# Side chains at the interface of a minibinder and a DUF2591 domain-containing protein

The starting design is an 89-residue helical minibinder against a DUF2591 domain-containing protein.

Target sequence: MTKIKTSELTGKALDWAVAVALGHEVKVRGWQDITDTLDPVEDAEMIAFHRERKTVRVSARQLPGSGMWPNPKYSTDWAQGGPIIEREEIGFFQKKDEGYCQAAKPGAEFVRRGPTPLIAAMRCFVASKLGDEVDVPEELL

Starting binder sequence: SEEIEKKFDEMLENKSIAELTEILEALYIKLEANPGVKPSKNTEIQIKVLIKLLQEKIASKADGNLSDDKQEDIYFLIADVKELVKEAQ

Backbone model:
């Protein structure tokens, strides 16, 4: 676990933090855990891919889970992040000529920036639930 | 069996990577909804043959043209489906 500022969360680490903030049960599996379940002959190419790239998977269980979230992508998929924005009443604006988006909850609370509206909004959401810093599995960094 | 494999091969021959991935996702959802439920031996064989063919056809149609992120997602999905099949046993 490594402490990271919510203003700096991105990628799998941000998506992990969103799943945690939602109260989901979350697993993080490294490439070794994945490759141990594969056939060393038939799956040699897939094993090499995982090993070379040191791939890491985030998995989240939703209650009452349907399995619709095998790999959370809240910060890049509007279908996943949009409902959070709506429920949490997160507002955002884009300043493309300045290269950022900004998101906040009502009353200008938990203000966060990012390169996209989803990233900014998900950082805002995580800050509102988990605070200004989050302990993140090192495999996700 | 060889007859099952030929049937699935014909069914999958003209499907895109996106369509093949959707079949994997549907299989994942079905298996996850019934964790630890043991399928009949015939059903288990059909599922394993289907997974093998999906993996092979996705790899063949990709031919190195997938981004690393998409290939990673597909490879994890295949591994998750295989793990769920083992847990059902």
């Amino acid at each position: 676990m490594t402490k990271i500022k919510t203003s700096e969360l991105t990628g799998k680490a941000l998506d992990w933090a969103v799943a945690v903030a939602l109260g989901h049960e979350v697993k993080v599996r490294g490439w070794q855990d994945i490759t141990d379940t594969l056939d060393p002959v038939e799956d040699a190419e897939m094993i090499a891919f995982h090993r070379e790239r040191k791939t890491v998977r985030v998995s989240a269980r939703q209650l009452p889970g349907s399995g619709m979230w095998p790999n959370p992508k809240y910060s890049t998929d509007w279908a996943q992040g949009g409902p959070i924005i709506e429920r949490e009443e997160i507002g955002f604006f884009q300043k493309k000529d300045e290269g950022y988006c900004q998101a906040a909850k009502p009353g200008a609370e938990f203000v966060r920036r990012g390169p996209t509206p989803l990233i900014a909004a998900m950082r805002c959401f995580v800050a509102s639930k988990l605070g200004d810093e989050v302990d993140v599995p090192e495999e996700l960094l | 069996s060889e007859e099952i494999e030929k049937k699935f091969d014909e069914m999958l021959e003209n499907k895109s990577i996106a369509e093949l991935t959707e079949i994997l996702e549907a299989l994942y959802i079905k298996l996850e909804a019934n964790p630890g439920v043991k399928p009949s031996k015939n059903t288990e064989i059909q599922i394993k043959v289907l997974i093998k063919l999906l993996q092979e056809k996705i790899a063949s149609k990709a031919d190195g043209n997938l981004s690393d992120d998409k290939q990673e997602d597909i490879y994890f999905l295949i591994a998750d489906v295989k793990e769920l099949v083992k847990e059902a046993q």

The binder meets the target mainly through helix 4, with smaller contacts from helices 2 and 3. Helix 4 lies across the target's Met46, Phe49 and His50 and forms salt bridges around them. All structures and effects described here come from a prediction model, and real binding may differ.

Each design is made from, and compared with, the best so far, called the working design. Substitutions are always in the binder.

## Around the target's Met46 and Phe49

Q: Ile78 in helix 4 rests against the target's Met46. What does Ile78 to Trp do?

A: It is predicted to weaken binding greatly, and the model cannot place the binder reliably. The indole ring is probably too bulky for this spot.

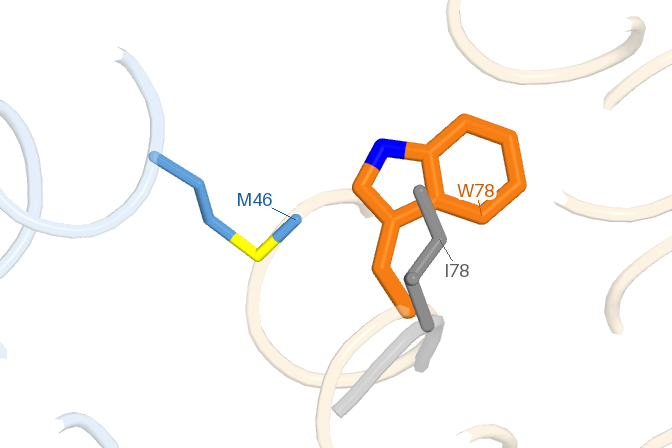
Ile78 to Trp beside the target's Met46, with the old side chain gray, the new one orange and target residues blue. Throughout, dashed lines are the polar contacts of just the one model drawn; some don't hold up in repeat predictions, and the text doesn't count them.

Q: What about Tyr28 to Phe, Glu32 to Arg, Ile78 to Phe and Glu83 to Met? The original residues respectively touch the target's Pro70, graze Ser66 and Gly67, meet Met46 and pair with Arg29.

A: This is a poorer predicted binder. Phe28 only brushes the target's Met68, Arg32 lies along Gly67, Met68 and Trp69, and Phe78 still meets Met46. Met83 trades the salt bridge for contact with the target's Thr37, a possible cost that the other substitutions obscure.

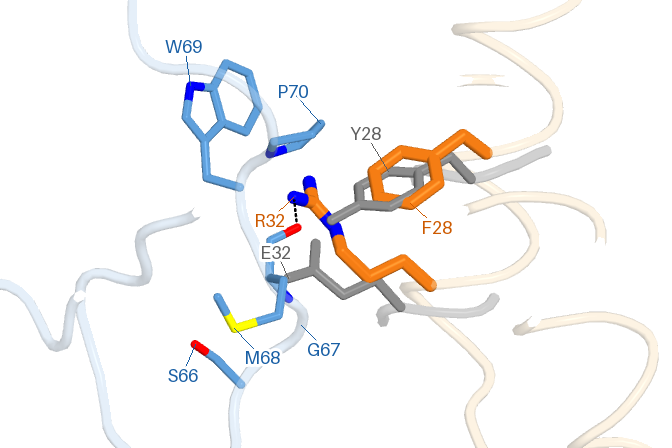
Glu32 to Arg and Tyr28 to Phe near the target's Ser66 through Pro70.

Q: Gln71 leans on the target's Phe49, while Phe76 nestles among its Ile34, His50, Thr55, Val56 and Arg57. How do Gln71 to Glu and Phe76 to Asp fare?

A: They are predicted to be strongly deleterious, leaving no dependable binding arrangement. Replacing an enclosed aromatic ring with a small charged group is a likely cause, though Glu71 may contribute.

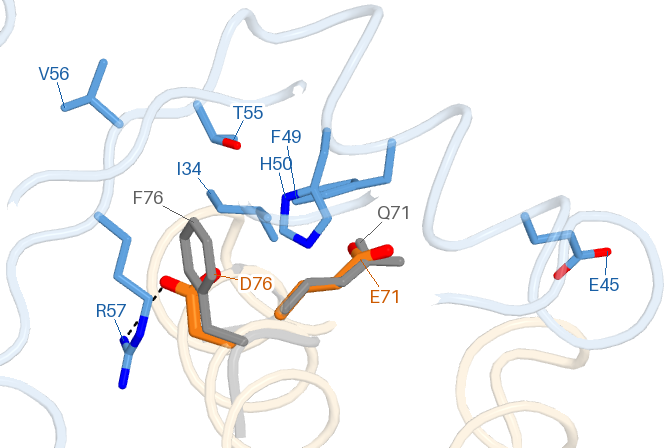
Phe76 to Asp and Gln71 to Glu, with target residues including Phe49, His50 and Arg57.

Q: What follows from Gln71 to Gly alone, at that same contact with the target's Phe49?

A: Predicted binding weakens. Gly71 hardly reaches the ring, and glycine's flexibility may also loosen the helix.

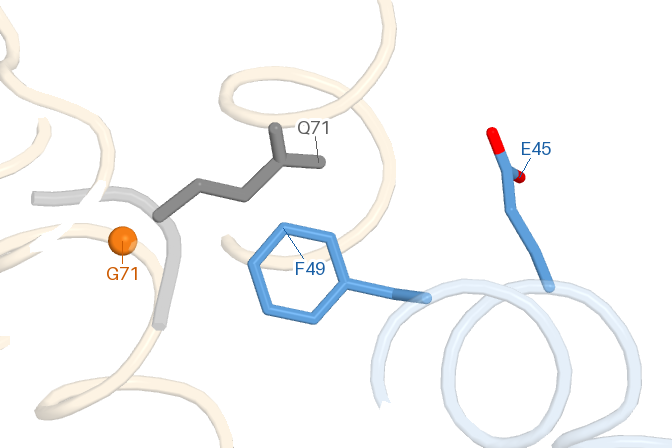
Gln71 to Gly near the target's Glu45 and Phe49.

Q: Glu72 pairs with the target's Lys12 and touches Phe49 and Thr55, while Ile78 meets Met46. What happens with Glu72 to Gln and Ile78 to Ala?

A: The pair is predicted to destabilize the complex severely, and the binder's placement becomes uncertain. Glutamine lacks the charge for a salt bridge and alanine offers less nonpolar surface, so either could be responsible.

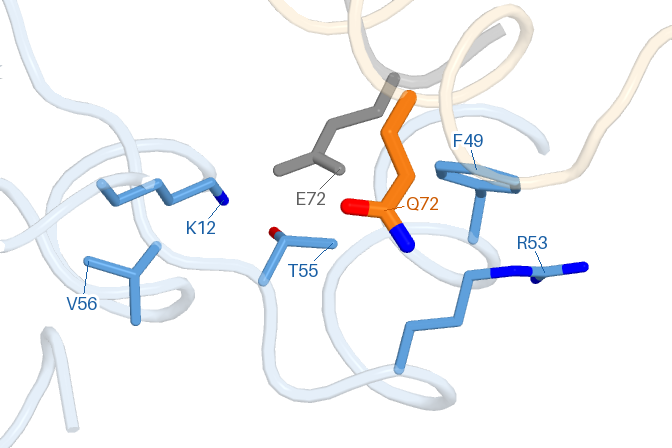
Glu72 to Gln among target residues including Lys12, Phe49 and Thr55.

## Helix 2 and the contacts along helix 4

Q: Glu22 in helix 2 has no lasting contact with the target. What is the effect of Glu22 to Lys?

A: It is predicted to strengthen binding, and Lys22 enters the working design. The lysine makes no lasting contact either, so contacts do not explain the gain.

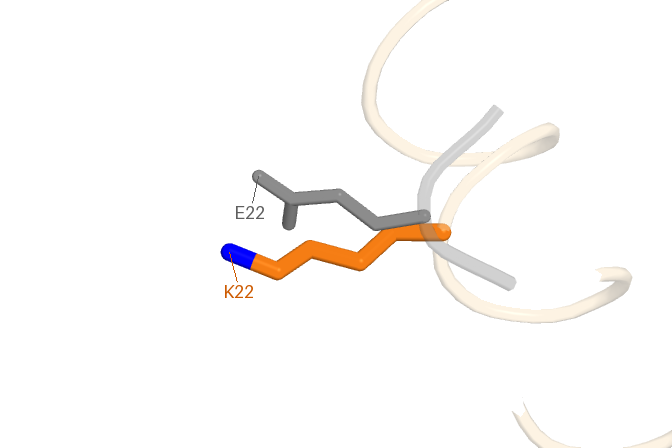
Glu22 to Lys, with no target residue near enough to draw.

Q: Glu72 now pairs with the target's Lys12 and Arg53, while Asp73 engages its Asn71 and Lys73. What do Glu72 to Pro and Asp73 to Glu do?

A: The result is a much poorer predicted binder, with no reliable placement. Proline removes a charge and may distort helix 4. Glu73 keeps its charge, but its longer reach could also matter.

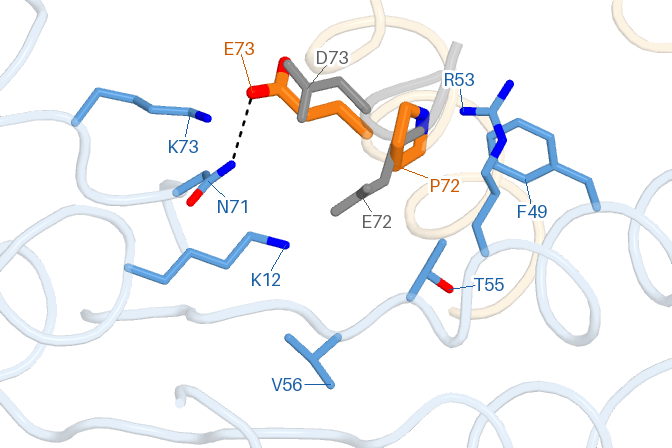
Glu72 to Pro and Asp73 to Glu, with target residues including Lys12, Arg53, Asn71 and Lys73.

Q: Ala26 makes no regular target contact, and Ala79 grazes the target's Ile34 and Leu38. How do Ala26 to Pro and Ala79 to Ser compare?

A: Together they are predicted to be beneficial, and both join the working design. Pro26 remains out of contact and Ser79 grazes the same residues. The reason for the gain is unclear, especially as proline usually strains a helix.

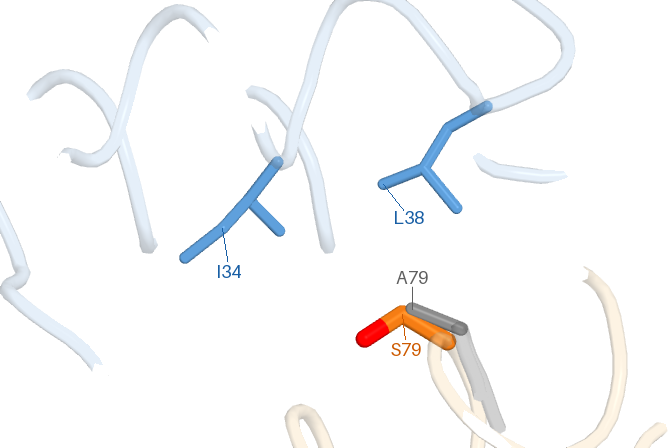
Ala79 to Ser beside the target's Ile34 and Leu38.

Q: Phe76 sits against the target's Ile34, His50, Thr55 and Arg57. Lys82 touches its Leu38 and pairs with Glu42 and Asp43. What about Phe76 to Lys with Lys82 to Tyr?

A: Predicted binding weakens sharply, and the model finds no convincing complex. Lys76 would put positive charge near the target's Arg57, while Tyr82 cannot form salt bridges. Both are plausible costs.

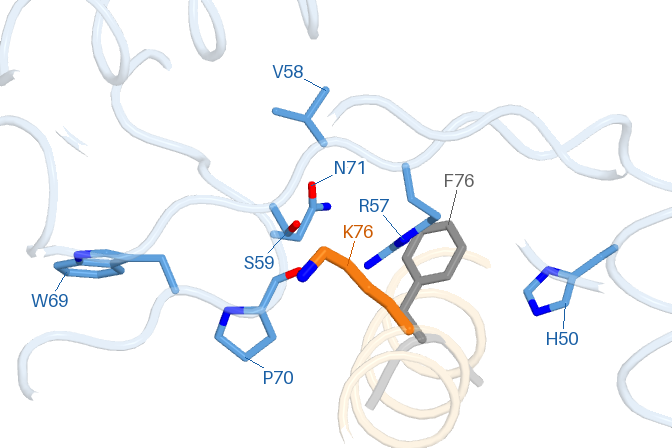
Phe76 to Lys, with target residues including His50, Arg57 and Trp69.

Q: What does Lys82 to Pro do by itself, where lysine pairs with the target's Glu42 and Asp43?

A: It is predicted to be highly deleterious, again without a trustworthy placement. Like tyrosine, proline removes the charge facing this acidic patch, and it may disrupt the helix too.

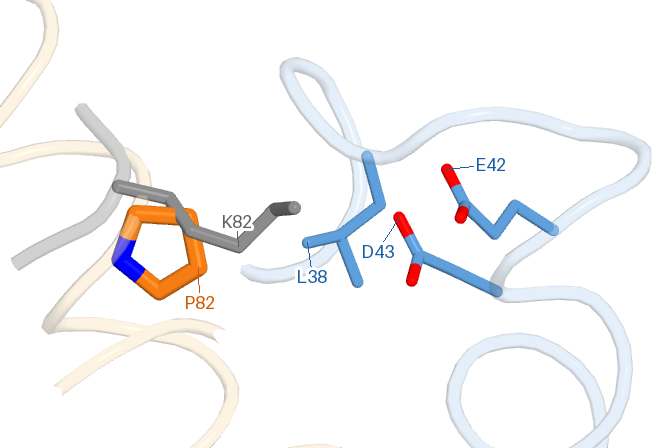
Lys82 to Pro beside the target's Leu38, Glu42 and Asp43.

## Helix 3 and the target's Lys12 and Arg53

Q: What comes of Ser16 to Thr, Tyr28 to Arg, Gln55 to His and Asp68 to Ala? Ser16 is out of contact, Tyr28 now touches the target's Met68, Gln55 hydrogen-bonds to its Asp43, and Asp68 pairs with its Arg53.

A: This is a better predicted binder and becomes the working design. His55 keeps the hydrogen bond and adds contact with the target's Met46, which may help. Thr16 stays out of contact, Ala68 only skims the target's Phe49 and Arg53, and Arg28 lies near the similarly charged Arg57. No single substitution can be credited.

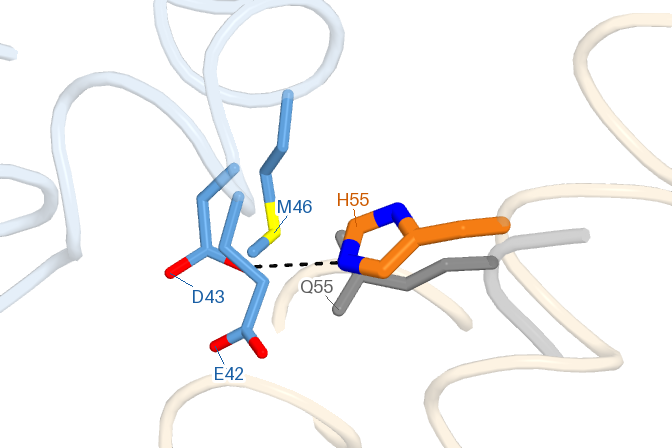
Gln55 to His near the target's Glu42, Asp43 and Met46.

Q: How do Ala59 to Asp, Asp69 to Val, Glu72 to Phe and Tyr75 to Glu fare? Ala59 brushes the target's Glu45, Asp69 pairs with Arg53, Glu72 with Lys12 and Arg53, and Tyr75 covers Met46, Phe49 and His50.

A: They are predicted to destabilize the complex greatly, and the binder sits differently. Val69 meets the target's Gln62 and Leu63, Phe72 grazes Gln62, and Asp59 and Glu75 have no lasting partners. Losing salt bridges and an aromatic contact together probably undermines the original arrangement.

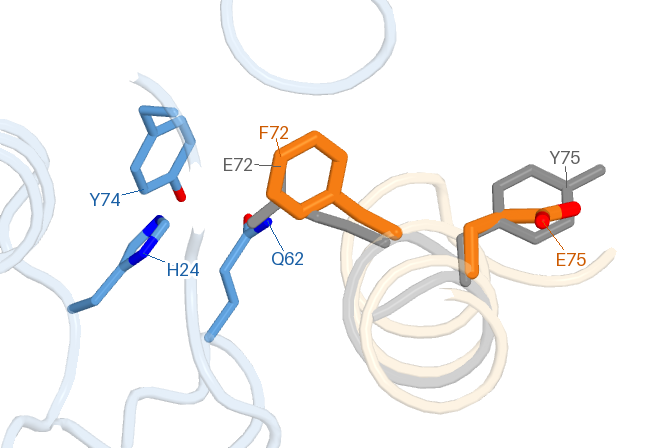
Glu72 to Phe and Tyr75 to Glu, with the old binder overlaid on the new pose and the target's His24, Gln62 and Tyr74 drawn.

Q: Neither Lys7 in helix 1 nor Leu66 in a loop stays in touch with the target. What about Lys7 to Ala and Leu66 to Ile?

A: The pair is predicted to be neutral and is not kept. Both positions remain out of contact. The binder's His55 loses its hydrogen bond to the target's Asp43, suggesting that this bond is dispensable.

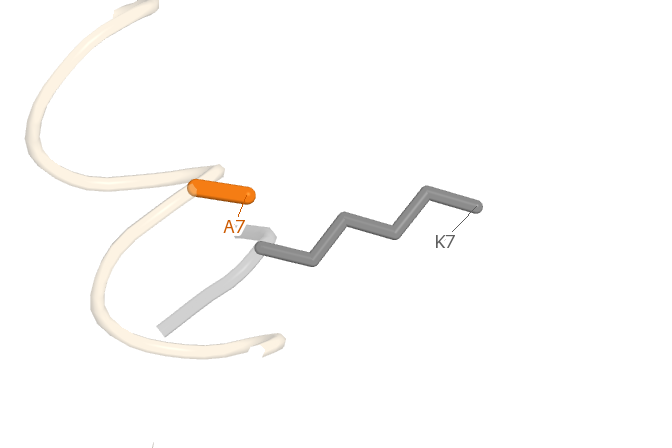
Lys7 to Ala, with no target residue within drawing range.

Q: Glu72 bridges the target's Lys12 and Arg53 and touches Phe49 and Thr55. What does Glu72 to Asp do?

A: It is predicted to weaken binding substantially. Asp72 retains only the Phe49 contact. The binder's Asp69 also loses the target's Arg53, and Phe76 loses Thr55. The charge is unchanged, so glutamate's extra methylene probably supplies necessary reach.

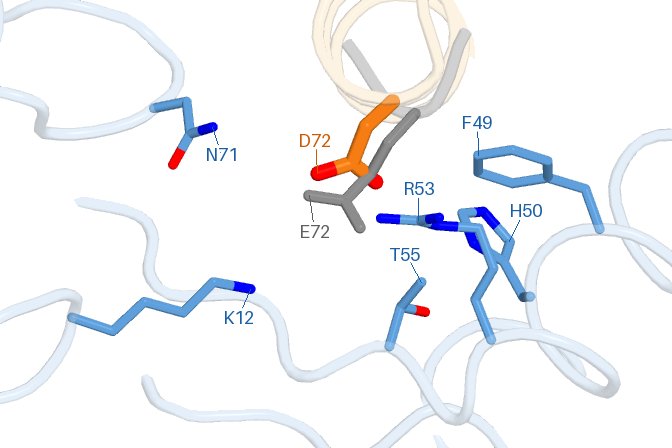
Glu72 to Asp among target residues including Lys12, Phe49, Arg53 and Thr55.

## The central patch and outlying positions

Q: What happens with Glu32 to Asn, Gln71 to Glu, Asp73 to Lys and Tyr75 to Leu? The original residues respectively meet the target's Met68, Phe49, Lys73, and the patch of Met46, Phe49 and His50.

A: This is a far poorer predicted binder, which the model cannot position with certainty. The new lysine would face the target's own Lys73, and Leu75 offers less surface than tyrosine, but the effects cannot be separated.

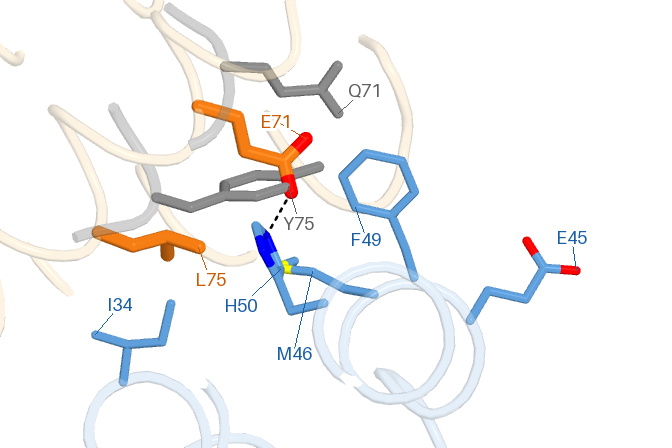
Tyr75 to Leu and Gln71 to Glu, with target residues including Met46, Phe49 and His50.

Q: Glu13 and Glu87 have no persistent target partners. What is the effect of Glu13 to Lys and Glu87 to Ala?

A: They are predicted to be deleterious. Neither new residue engages the target, so contacts leave the loss unexplained.

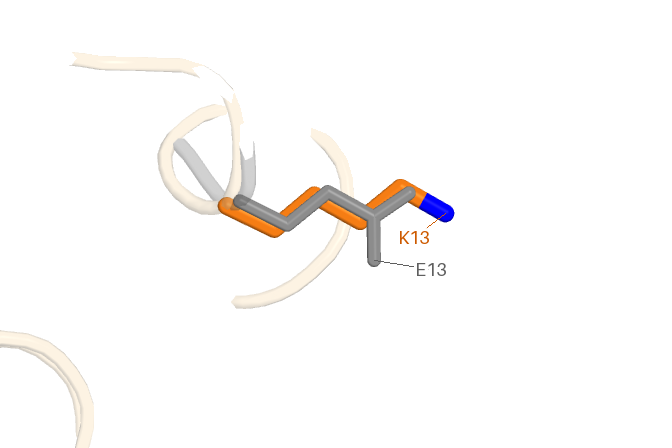
Glu13 to Lys, with no target residue close enough to show.

Q: What about His55 to Tyr, Ala68 to Thr, Glu72 to Phe and Phe76 to Trp? His55 meets the target's Asp43 and Met46, Ala68 skims Phe49 and Arg53, Glu72 pairs with Lys12 and Arg53, and Phe76 touches His50, Thr55 and Arg57.

A: The combination is predicted to weaken binding markedly. Tyr55 keeps the hydrogen bond, Thr68 meets the target's Phe49, and Phe72 and Trp76 both spread over more target surface, Trp76 reaching Arg29 through Trp31. However, the salt bridges from binder positions 69 and 72 disappear. The added contact, even with a new bridge from the binder's Asp80 to Arg29, apparently cannot compensate.

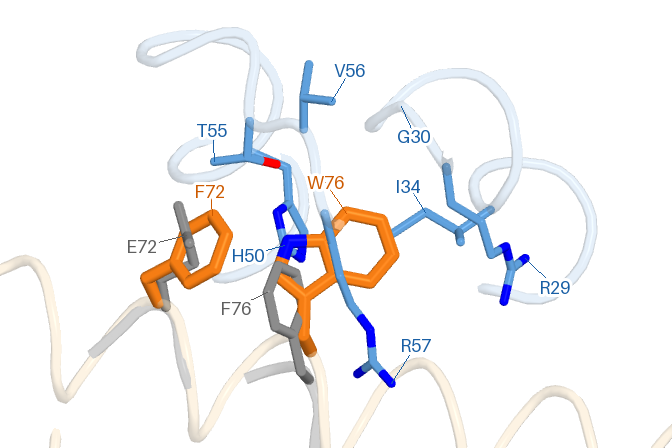
Phe76 to Trp and Glu72 to Phe, with target residues including Arg29, His50, Thr55 and Arg57.

Q: Lys41 in helix 3 makes no sustained target contact. How does Lys41 to Pro fare?

A: Predicted binding is essentially unchanged, and the working design keeps lysine. Pro41 is also out of contact, which may explain the tolerance.

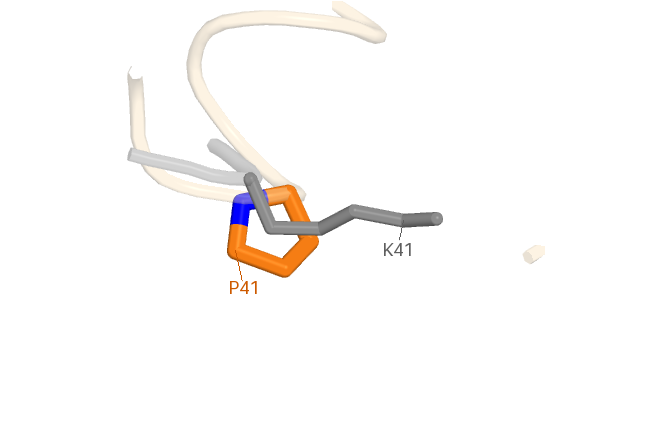
Lys41 to Pro, with no target residue nearby to draw.

Q: What do His55 to Arg, Ala59 to Arg, Ala68 to Phe and Glu72 to Leu do? His55 meets the target's Asp43 and Met46, Ala59 grazes Glu45, Ala68 skims Phe49 and Arg53, and Glu72 bridges Lys12 and Arg53.

A: They are predicted to destabilize the complex, and the binder shifts position. Arg55 hydrogen-bonds to the backbone of the target's Thr37, and Arg59 pairs with Asp43. Phe68 occupies the target's patch around Met46 and Phe49, while Leu72 meets Trp31 and His50. Losing Glu72's salt bridges may again contribute.

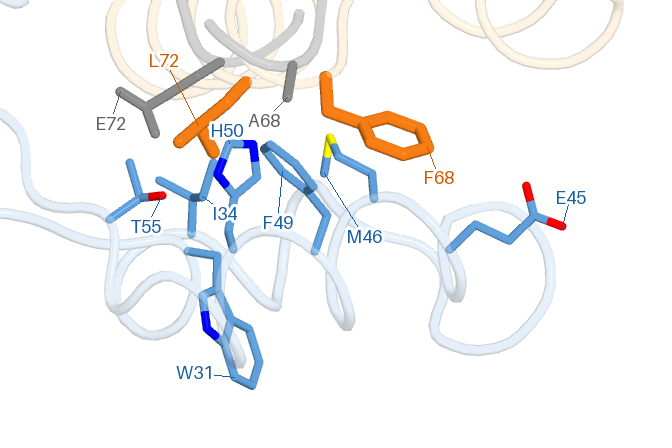
Glu72 to Leu and Ala68 to Phe, with the old binder overlaid on the new pose and target residues including Trp31, Met46, Phe49 and His50.

## The interface as a whole

The best design carries Ser16 to Thr, Glu22 to Lys, Ala26 to Pro, Tyr28 to Arg, Gln55 to His, Asp68 to Ala and Ala79 to Ser. It is a far better predicted binder than the start, with a confidently modelled interface.

Final binder sequence: SEEIEKKFDEMLENKTIAELTKILEPLRIKLEANPGVKPSKNTEIQIKVLIKLLHEKIASKADGNLSADKQEDIYFLISDVKELVKEAQ

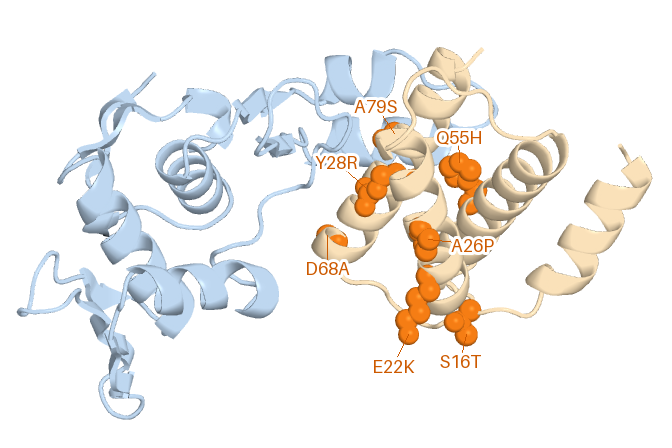
The final complex, with the target pale blue, the binder pale orange and side chains that differ from the start as orange spheres.

The predictions favor a helix 4 with nonpolar contacts at its center and matched charges around them. The binder's Tyr75 covers the target's Met46, Phe49 and His50, and Phe76 fits against His50, Thr55 and Arg57. Medium-sized Ile78 meets the target's Met46, and Gln71 reaches Phe49. The evidence for the two aromatic residues comes only from combined substitutions.

Binder position 72 favors glutamate, with both the charge and length to reach the target's Lys12 and Arg53. The binder's Asp69, Asp73 and Asp80 pair with the target's Arg53, Lys73 and Arg57 respectively, while Lys82 complements its Glu42 and Asp43. Histidine at binder position 55 adds contact with Met46, although its individual benefit is unresolved.

The predictions argue against shortening or neutralizing Glu72, putting charge at 75 or 76, enlarging Ile78 to tryptophan, and placing glycine at 71 or proline at 82. Broader contact alone does not ensure better predicted binding, and positions away from the target can shift the prediction in either direction.